# Side-chain replacements in a nanobody against a phage head-closure protein

An arginine stood out from a strand of the head-closure protein of an unclassified Caudoviricetes virus, offering a binder both a positive charge and a long stem to pack against. Nearby lay valine and isoleucine side chains and an exposed strand edge.

Target sequence: MASKIIVFTGAVAAKDFISPRLPSFATRGIVSQTFFSDEAMKTAVYPTAGTVTYTGSEDGFNYGSLDDSAVDPKTGNYKRASWQLGAIAYIKATMAGITGATHFRIVIAVSD

Starting nanobody (VHH) sequence: QVQLQESGGGLVQPGGSLRLSCAASGFTFSNYAMSWVRQAPGEGREWVSYIFQIGLSTYYADSVKGRFTIARDNVKNTLYLLMDSLKSDDTAVYYCARPKDYKWYYQDDFEKFVWGQGTQVTVSS

Structure prediction before any mutation:
Amino acid sequence: MASKIIVFTGAVAAKDFISPRLPSFATRGIVSQTFFSDEAMKTAVYPTAGTVTYTGSEDGFNYGSLDDSAVDPKTGNYKRASWQLGAIAYIKATMAGITGATHFRIVIAVSD
Amino acid sequence: QVQLQESGGGLVQPGGSLRLSCAASGFTFSNYAMSWVRQAPGEGREWVSYIFQIGLSTYYADSVKGRFTIARDNVKNTLYLLMDSLKSDDTAVYYCARPKDYKWYYQDDFEKFVWGQGTQVTVSS
């Protein structure tokens, strides 16, 4: 079974985070997200507000919903979501309005 | 300067166990996720395992799941790979690796990592 892991990290920000082109075998995906109160990502926290929304694209220009259109960071911290990717070649995480956290880690695992 | 020094490799029989260690210096170890990568003779590098800063989130290649355990000691600045139920296919040089300061990467984007010298593991009857 083929699999790959992509890791996104950084300071919380109101912006989009777009994957490189997914490997051709990638037909299924699992995401987990974690928020932190520190740059070193040592202290996991539940944000007090905000969203992370996951969308997918076949061409890198037109993005549509993958599953949950928004993952509540208060209930989504350490949460996993599963996706059927089909012909999706790019995944976009849109982060907006995160409060009560300073940094994040998003891990996307894709497989066939 | 970043330094990663692996140790604990050796010759072991199939079904045996080994613990690899990686001593880290020249950076704040606890601020970085860490990885084990291996390279068998005549082959490319293969990602083995990944551990995040506090040691609670870990990931494994399918070929080692259930047999290998990655761990870290942030007080001693040391990364570990506990290898059980070793097979001949596990024969390789094992490398400790730290990601560079990129905002995103695949775990097998090997150019985006800083590497140790490696330690040889040989599984042979």

All structures and binding effects described here were computed, not measured. Residues are numbered sequentially along each chain, without an antibody numbering scheme.

In the starting model, the binder's CDR3 paired with the target strand running from Ile5 to Thr9. CDR2 covered target Arg105 and Val107, and CDR1 reached the target loop carrying Ala40 and Lys42. Each variant was built on and compared with the reference, meaning the best design so far.

## 1. Gln53Trp and Tyr59Met

Incorporating Gln53Trp and Tyr59Met was predicted to reduce affinity. In CDR2, Gln53 had only grazed target Ala40, Met41 and Arg105, while Tyr59 had rested on target Ile5 and Val107. The variant had no reliable pose, and the two effects could not be separated.

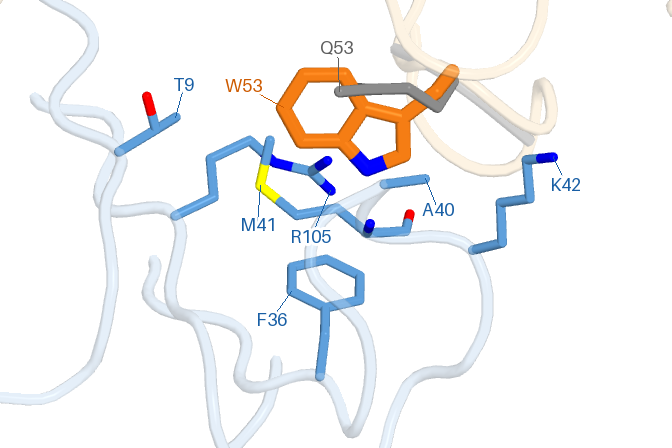
Gln53Trp overlaid on the reference pose, with the old side chain gray, the new one orange and target residues, including Ala40, Met41 and Arg105, blue. These views use one predicted model apiece and draw its polar contacts as dashes; only those that persist from model to model count as bonds in the text.

## 2. Tyr106His

Tyr106His came out behind the reference in the predictions. Tyr106 in CDR3 had nestled among target Lys4, Ile6, Pro20 and Pro23 and hydrogen-bonded to the backbone of target Arg21. Histidine's placement was uncertain, but its smaller ring probably could not do both jobs.

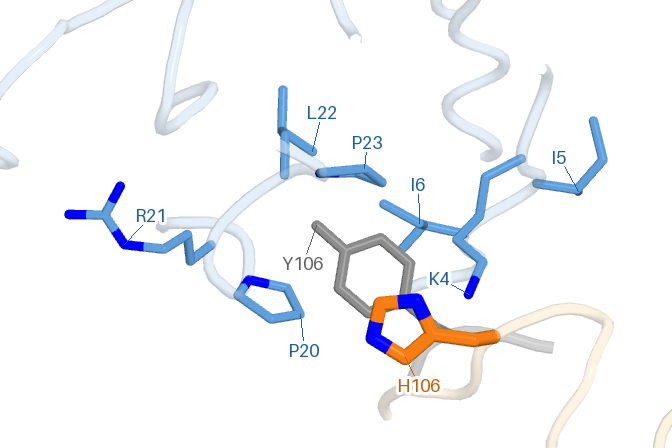
Tyr106His beside target Lys4, Ile6, Pro20, Arg21 and Pro23.

## 3. Ser30Trp and Phe52Asp

When Ser30Trp and Phe52Asp were introduced, modelled binding declined. Ser30 in CDR1 had hydrogen-bonded to target Lys42, and Phe52 in CDR2 had covered target Val7, Arg105 and Val107. No dependable pose emerged. Losing the hydrogen bond or putting a charge against the valines could each have been costly.

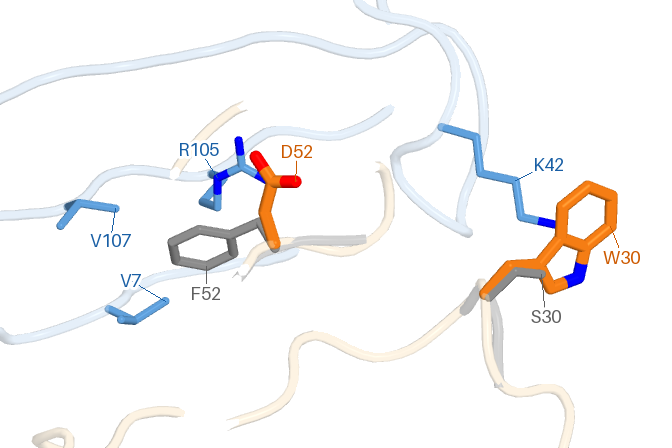
Ser30Trp and Phe52Asp overlaid on the reference pose, near target Val7, Lys42, Arg105 and Val107.

## 4. Lys103Leu

Lys103Leu lowered predicted affinity. Lys103 in CDR3 had made a backbone hydrogen bond with target Thr9 while sitting near the like charge of target Lys15. Removing a repulsion often helps, yet this variant could not be placed with confidence, and the contacts did not explain the loss.

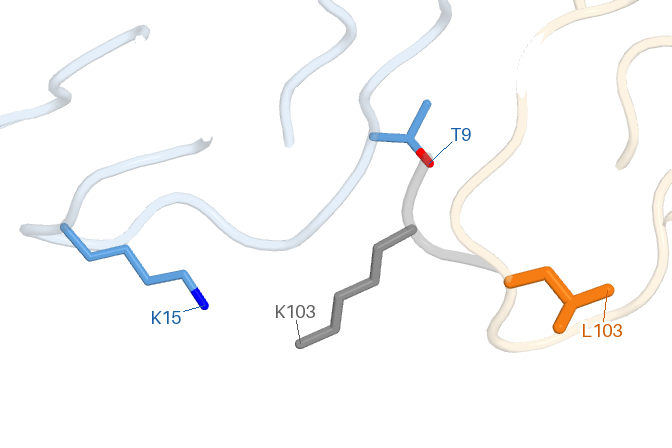
Lys103Leu overlaid on the reference pose, near target Thr9 and Lys15.

## 5. Tyr105Trp and Gln107Trp

The variant carrying Tyr105Trp and Gln107Trp was expected to trail the reference. Both original CDR3 residues had combined backbone pairing with packing, Tyr105 at target Val7 and Gln107 at target Ile5. Two bulky indoles may have disturbed that pairing, although there was no trustworthy pose to show it.

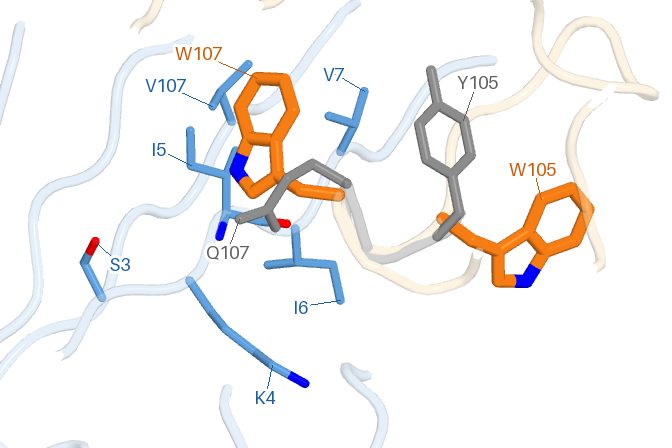
Tyr105Trp and Gln107Trp overlaid on the reference pose, along target Lys4, Ile5, Ile6 and Val7.

## 6. Tyr105Trp

With Tyr105Trp alone, computed binding declined, so this replacement was unfavorable even without its earlier partner. The new contacts were unresolved. Tyrosine's ring may simply have fitted against target Val7 better than the larger indole.

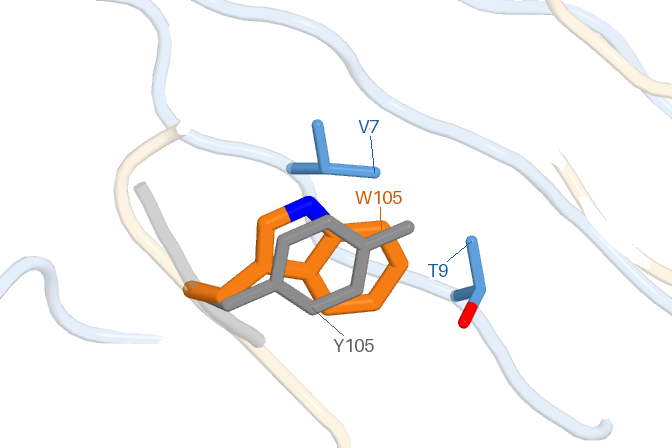
Tyr105Trp beside target Val7 and Thr9.

## 7. Phe52Thr

Incorporating Phe52Thr was predicted to weaken binding. The binder's phenyl ring had spanned target Val7, Arg105 and Val107. The variant's pose remained uncertain, but a short, partly polar threonine would probably cover less of that surface.

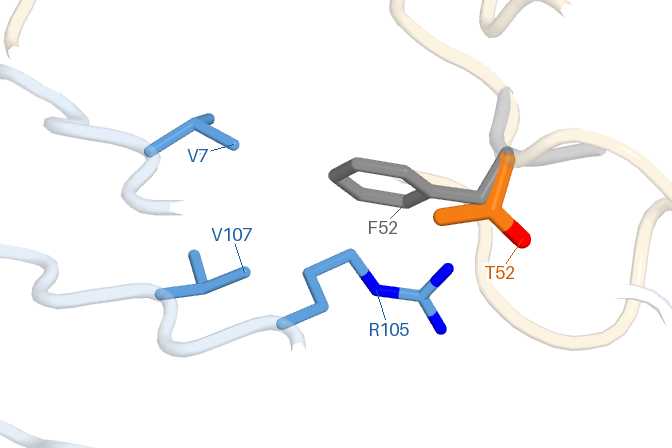
Phe52Thr overlaid on the reference pose, facing target Val7, Arg105 and Val107.

## 8. Phe52Ile and Lys103Asp

Phe52Ile with Lys103Asp fell behind the reference in the calculations. In principle, isoleucine preserved a nonpolar group near the target's valines, and aspartate offered an opposite charge to target Lys15. No convincing pose supported either idea, and neither replacement could be blamed alone.

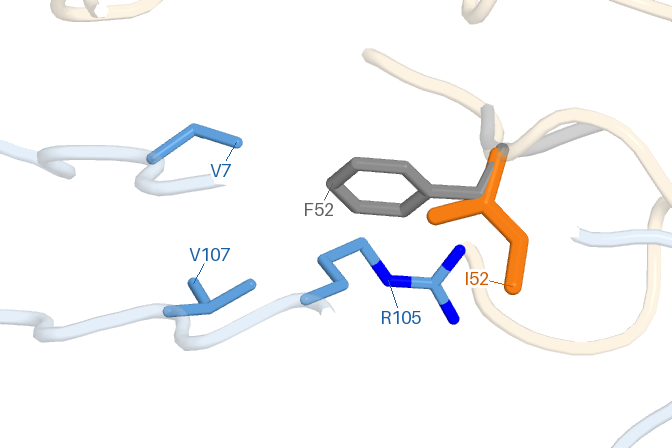
Phe52Ile overlaid on the reference pose, facing target Val7, Arg105 and Val107.

## 9. Leu56Asp

When Leu56Asp was introduced, predicted binding improved. Neither residue at this CDR2 position held a persistent contact with the target, so contacts did not explain the gain. Longer-range attraction to the site's positive charges was one possibility. The variant became the reference.

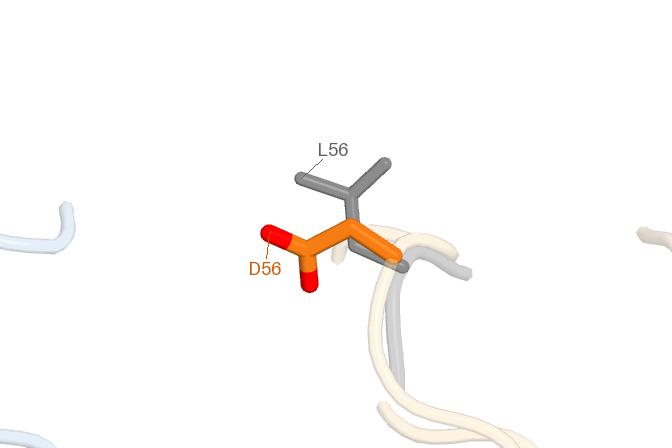
Leu56Asp, with no target residue close enough to be drawn.

## 10. Ser57Glu and Gln107Ile

Incorporating Ser57Glu and Gln107Ile boosted predicted affinity greatly. In the reference, Ser57 of CDR2 had only brushed target Arg105. The longer, charged glutamate formed a salt bridge with it and a hydrogen bond to target Ser32.

In CDR3, Ile107 gave up glutamine's packing on target Lys4 and an additional hydrogen bond to target Ile5, but kept the backbone pairing and laid a nonpolar side chain against that isoleucine. Elsewhere, the binder's framework Trp47 gained contact with target Ile5, and its Trp104 with target Ile18. Both replacements plausibly suited their surroundings, though their shares were unknown. Both were carried forward.

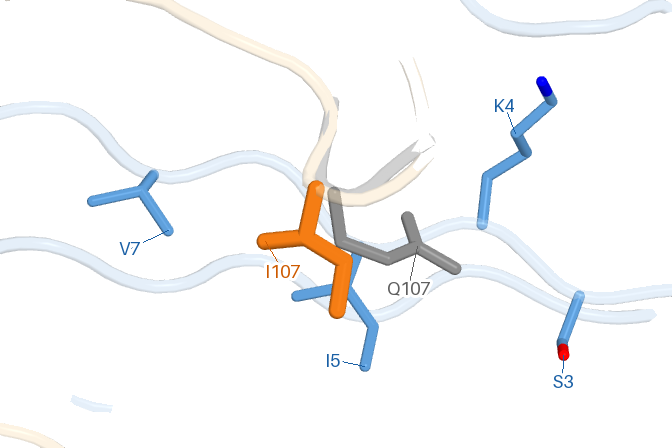
Gln107Ile beside target Ser3, Lys4, Ile5 and Val7.

## 11. Trp104Leu

Trp104Leu came out ahead of the reference in the predictions. This CDR3 tryptophan had lain against target Phe8, Phe17 and Ile18, whereas leucine touched target Phe8 and Pro20. The smaller side chain may have fitted more comfortably between strand and loop. It was retained in the new reference.

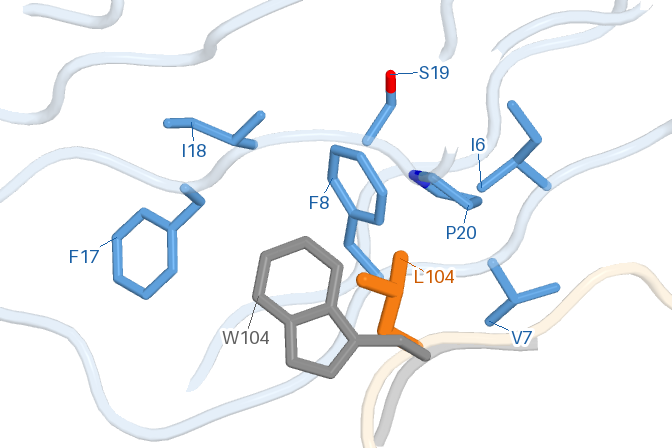
Trp104Leu among target Phe8, Phe17, Ile18 and Pro20.

## 12. Tyr105Leu

On introducing Tyr105Leu, modelled binding declined. Leucine kept the backbone hydrogen bond with target Val7 but shifted its packing to target Phe8 and Pro20, which binder Leu104 lost. The backbone bond to target Thr9 also passed from binder Lys103 to Tyr102. Tyrosine at position 105 thus seemed to help keep CDR3 aligned.

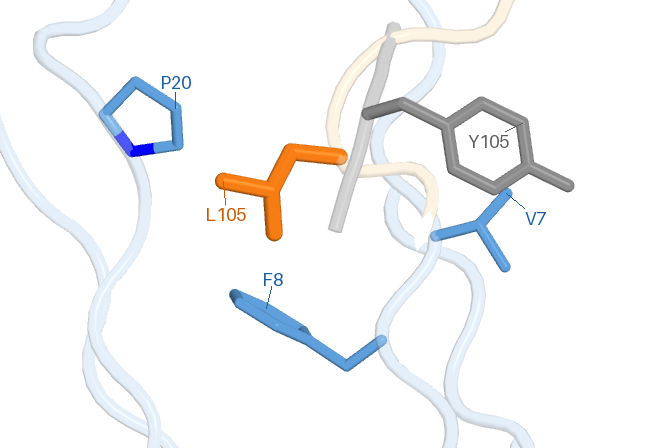
Tyr105Leu beside target Val7, Phe8 and Pro20.

## 13. Tyr106Arg

Tyr106Arg was predicted to reduce affinity sharply, and the variant had no reliable pose. A flexible cation was probably a poor substitute for a ring seated against the target's Ile6 and two prolines, especially with target Lys4 nearby.

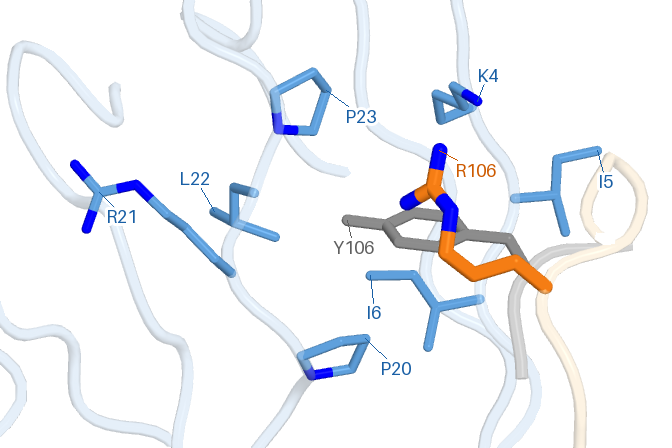
Tyr106Arg overlaid on the reference pose, among target Lys4, Ile6, Pro20 and Pro23.

## 14. Tyr59Ser

Tyr59Ser was computed to fall far behind the reference. Tyrosine had covered target Ile5 and Val107, while serine scarcely reached the former. Binder Tyr50 picked up contact with target Ile5, but apparently could not make up for the missing ring.

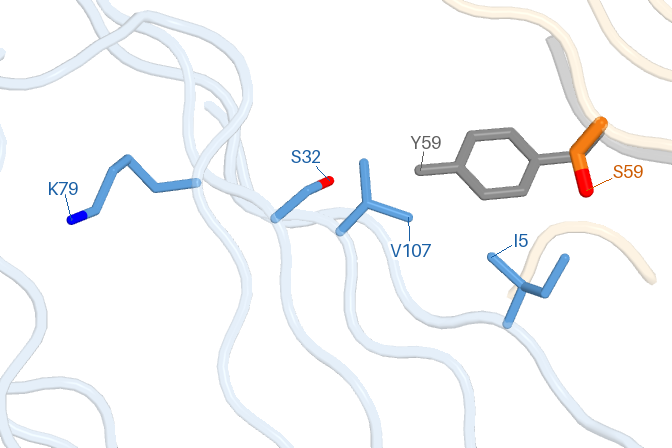
Tyr59Ser near target Ile5, Ser32 and Val107.

## 15. Asn31Asp

When Asn31Asp was introduced, predicted binding held about steady. This CDR1 position still leaned on target Ala40, and its hydrogen bond to target Lys42 became a salt bridge. The cost of stripping water from a charge may have offset the added attraction. The reference kept Asn31.

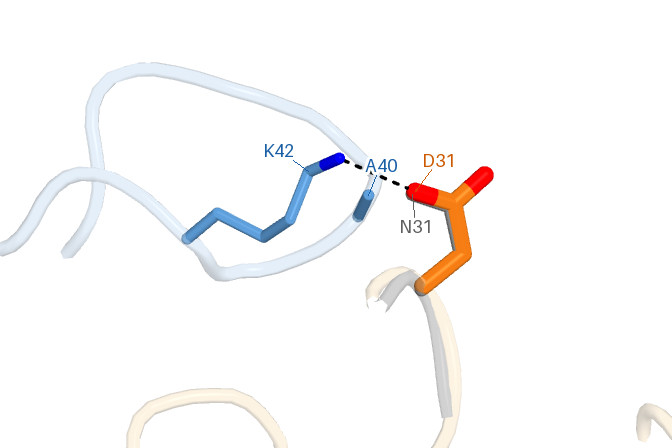
Asn31Asp beside target Ala40 and Lys42.

## 16. Tyr106Asp

Incorporating Tyr106Asp cut predicted affinity severely. Aspartate formed a salt bridge with target Lys4 but lost tyrosine's packing and its hydrogen bond to target Arg21. Binder Lys103 also lost its backbone bond to target Thr9, and binder Asp108 its packing on target Lys4. Alongside the histidine and arginine results, this suggested that the site needed tyrosine's shape and reach more than a charge.

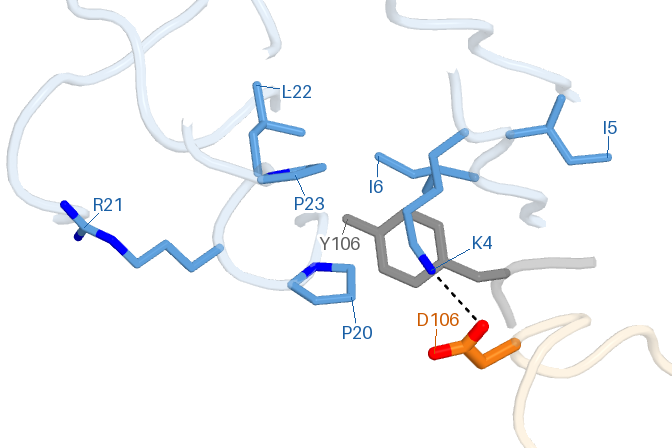
Tyr106Asp among target Lys4, Ile6, Pro20, Arg21 and Pro23.

## 17. Phe52Leu

Phe52Leu trailed the reference by a wide predicted margin. Leucine stayed against target Arg105 but no longer reached target Val7 or Val107. Binder Gln53 traded its contacts with target Ala40 and Met41 for a hydrogen bond to that arginine, and binder Ile54 left target Lys42. The phenyl ring appeared to support its CDR2 neighbors as well as cover the valines.

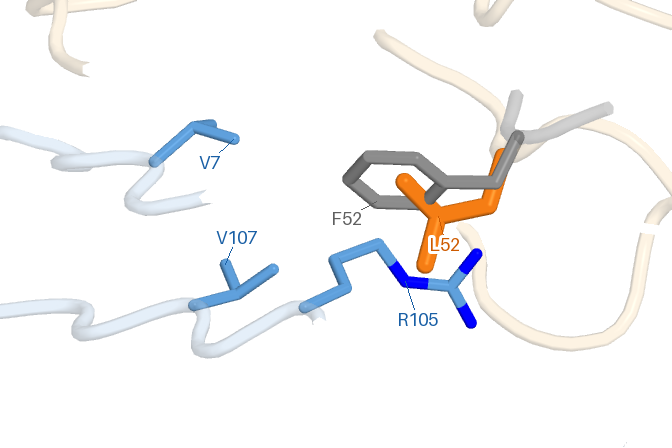
Phe52Leu facing target Val7, Arg105 and Val107.

## 18. Glu57Ile

With Glu57Ile in place, computed binding declined. Isoleucine touched target Tyr78 but could not keep the polar bonds to target Ser32 and Arg105, and binder Trp47 lost contact with target Ile5. This single change indicated that the glutamate contributed in its own right.

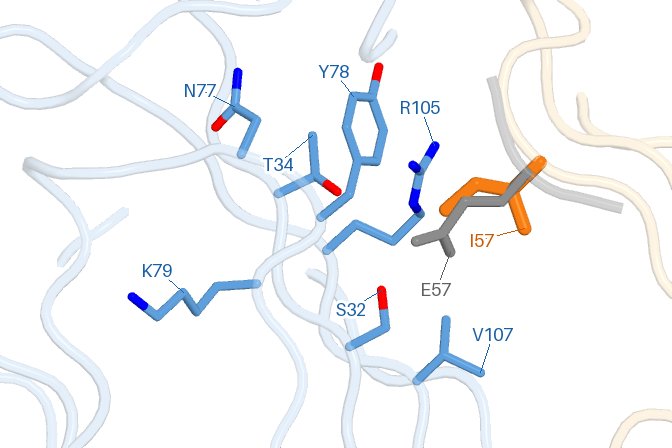
Glu57Ile near target Ser32, Tyr78 and Arg105.

## 19. Glu57Leu and Tyr105Leu

Incorporating Glu57Leu and Tyr105Leu was predicted to reduce affinity greatly. Binder Leu57 exchanged glutamate's polar bonds for packing on target Arg105 and Val107, while binder Leu105 kept only the backbone bond to target Val7. New contacts from binder Asp56 to target Tyr78 and binder Tyr102 to target Thr9 did not compensate. Tyr105Leu alone had cost less, suggesting that Glu57Leu added to the loss.

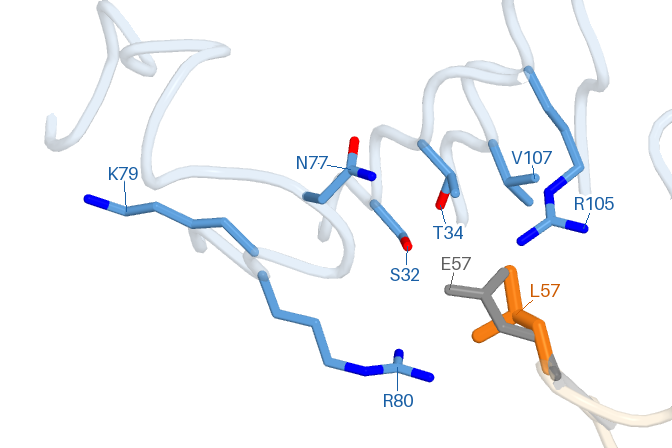
Glu57Leu near target Ser32, Arg105 and Val107.

## The best design and what the target favored

Variant 11 was the best overall, with predicted binding far stronger than that of the starting design. It carried Leu56Asp, Ser57Glu, Trp104Leu and Gln107Ile.

Final sequence: QVQLQESGGGLVQPGGSLRLSCAASGFTFSNYAMSWVRQAPGEGREWVSYIFQIGDETYYADSVKGRFTIARDNVKNTLYLLMDSLKSDDTAVYYCARPKDYKLYYIDDFEKFVWGQGTQVTVSS

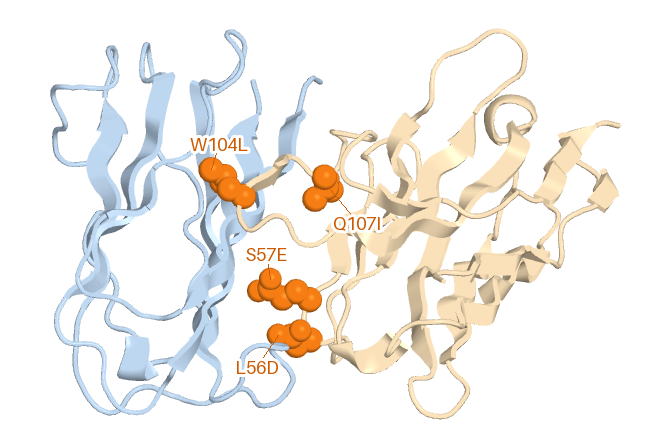
The whole final complex, with the target pale blue, the binder pale orange and the side chains that differ from the start as orange spheres.

The predictions favored a CDR3 whose backbone paired with target Ile5, Val7 and Thr9 through binder positions 107, 105 and 103. The preferred side chains were lysine at 103, a compact leucine at 104 and tyrosines at 105 and 106. Binder Ile107 suited target Ile5, though it was never tested alone, and binder Asp108 formed a salt bridge with target Lys4.

In CDR2, they favored aromatic rings at 52 and 59 over the target's nonpolar strand surface, and acids at 56 and 57, both of which formed salt bridges with target Arg105 in the final model. In CDR1, asparagine and aspartate at 31 served about equally beside target Lys42.

They disfavored shrinking the rings at binder positions 52 and 59, replacing Tyr105 or Tyr106, and making position 57 nonpolar. Added charge looked useful around the target's Arg105, but not where it displaced a well-seated aromatic ring.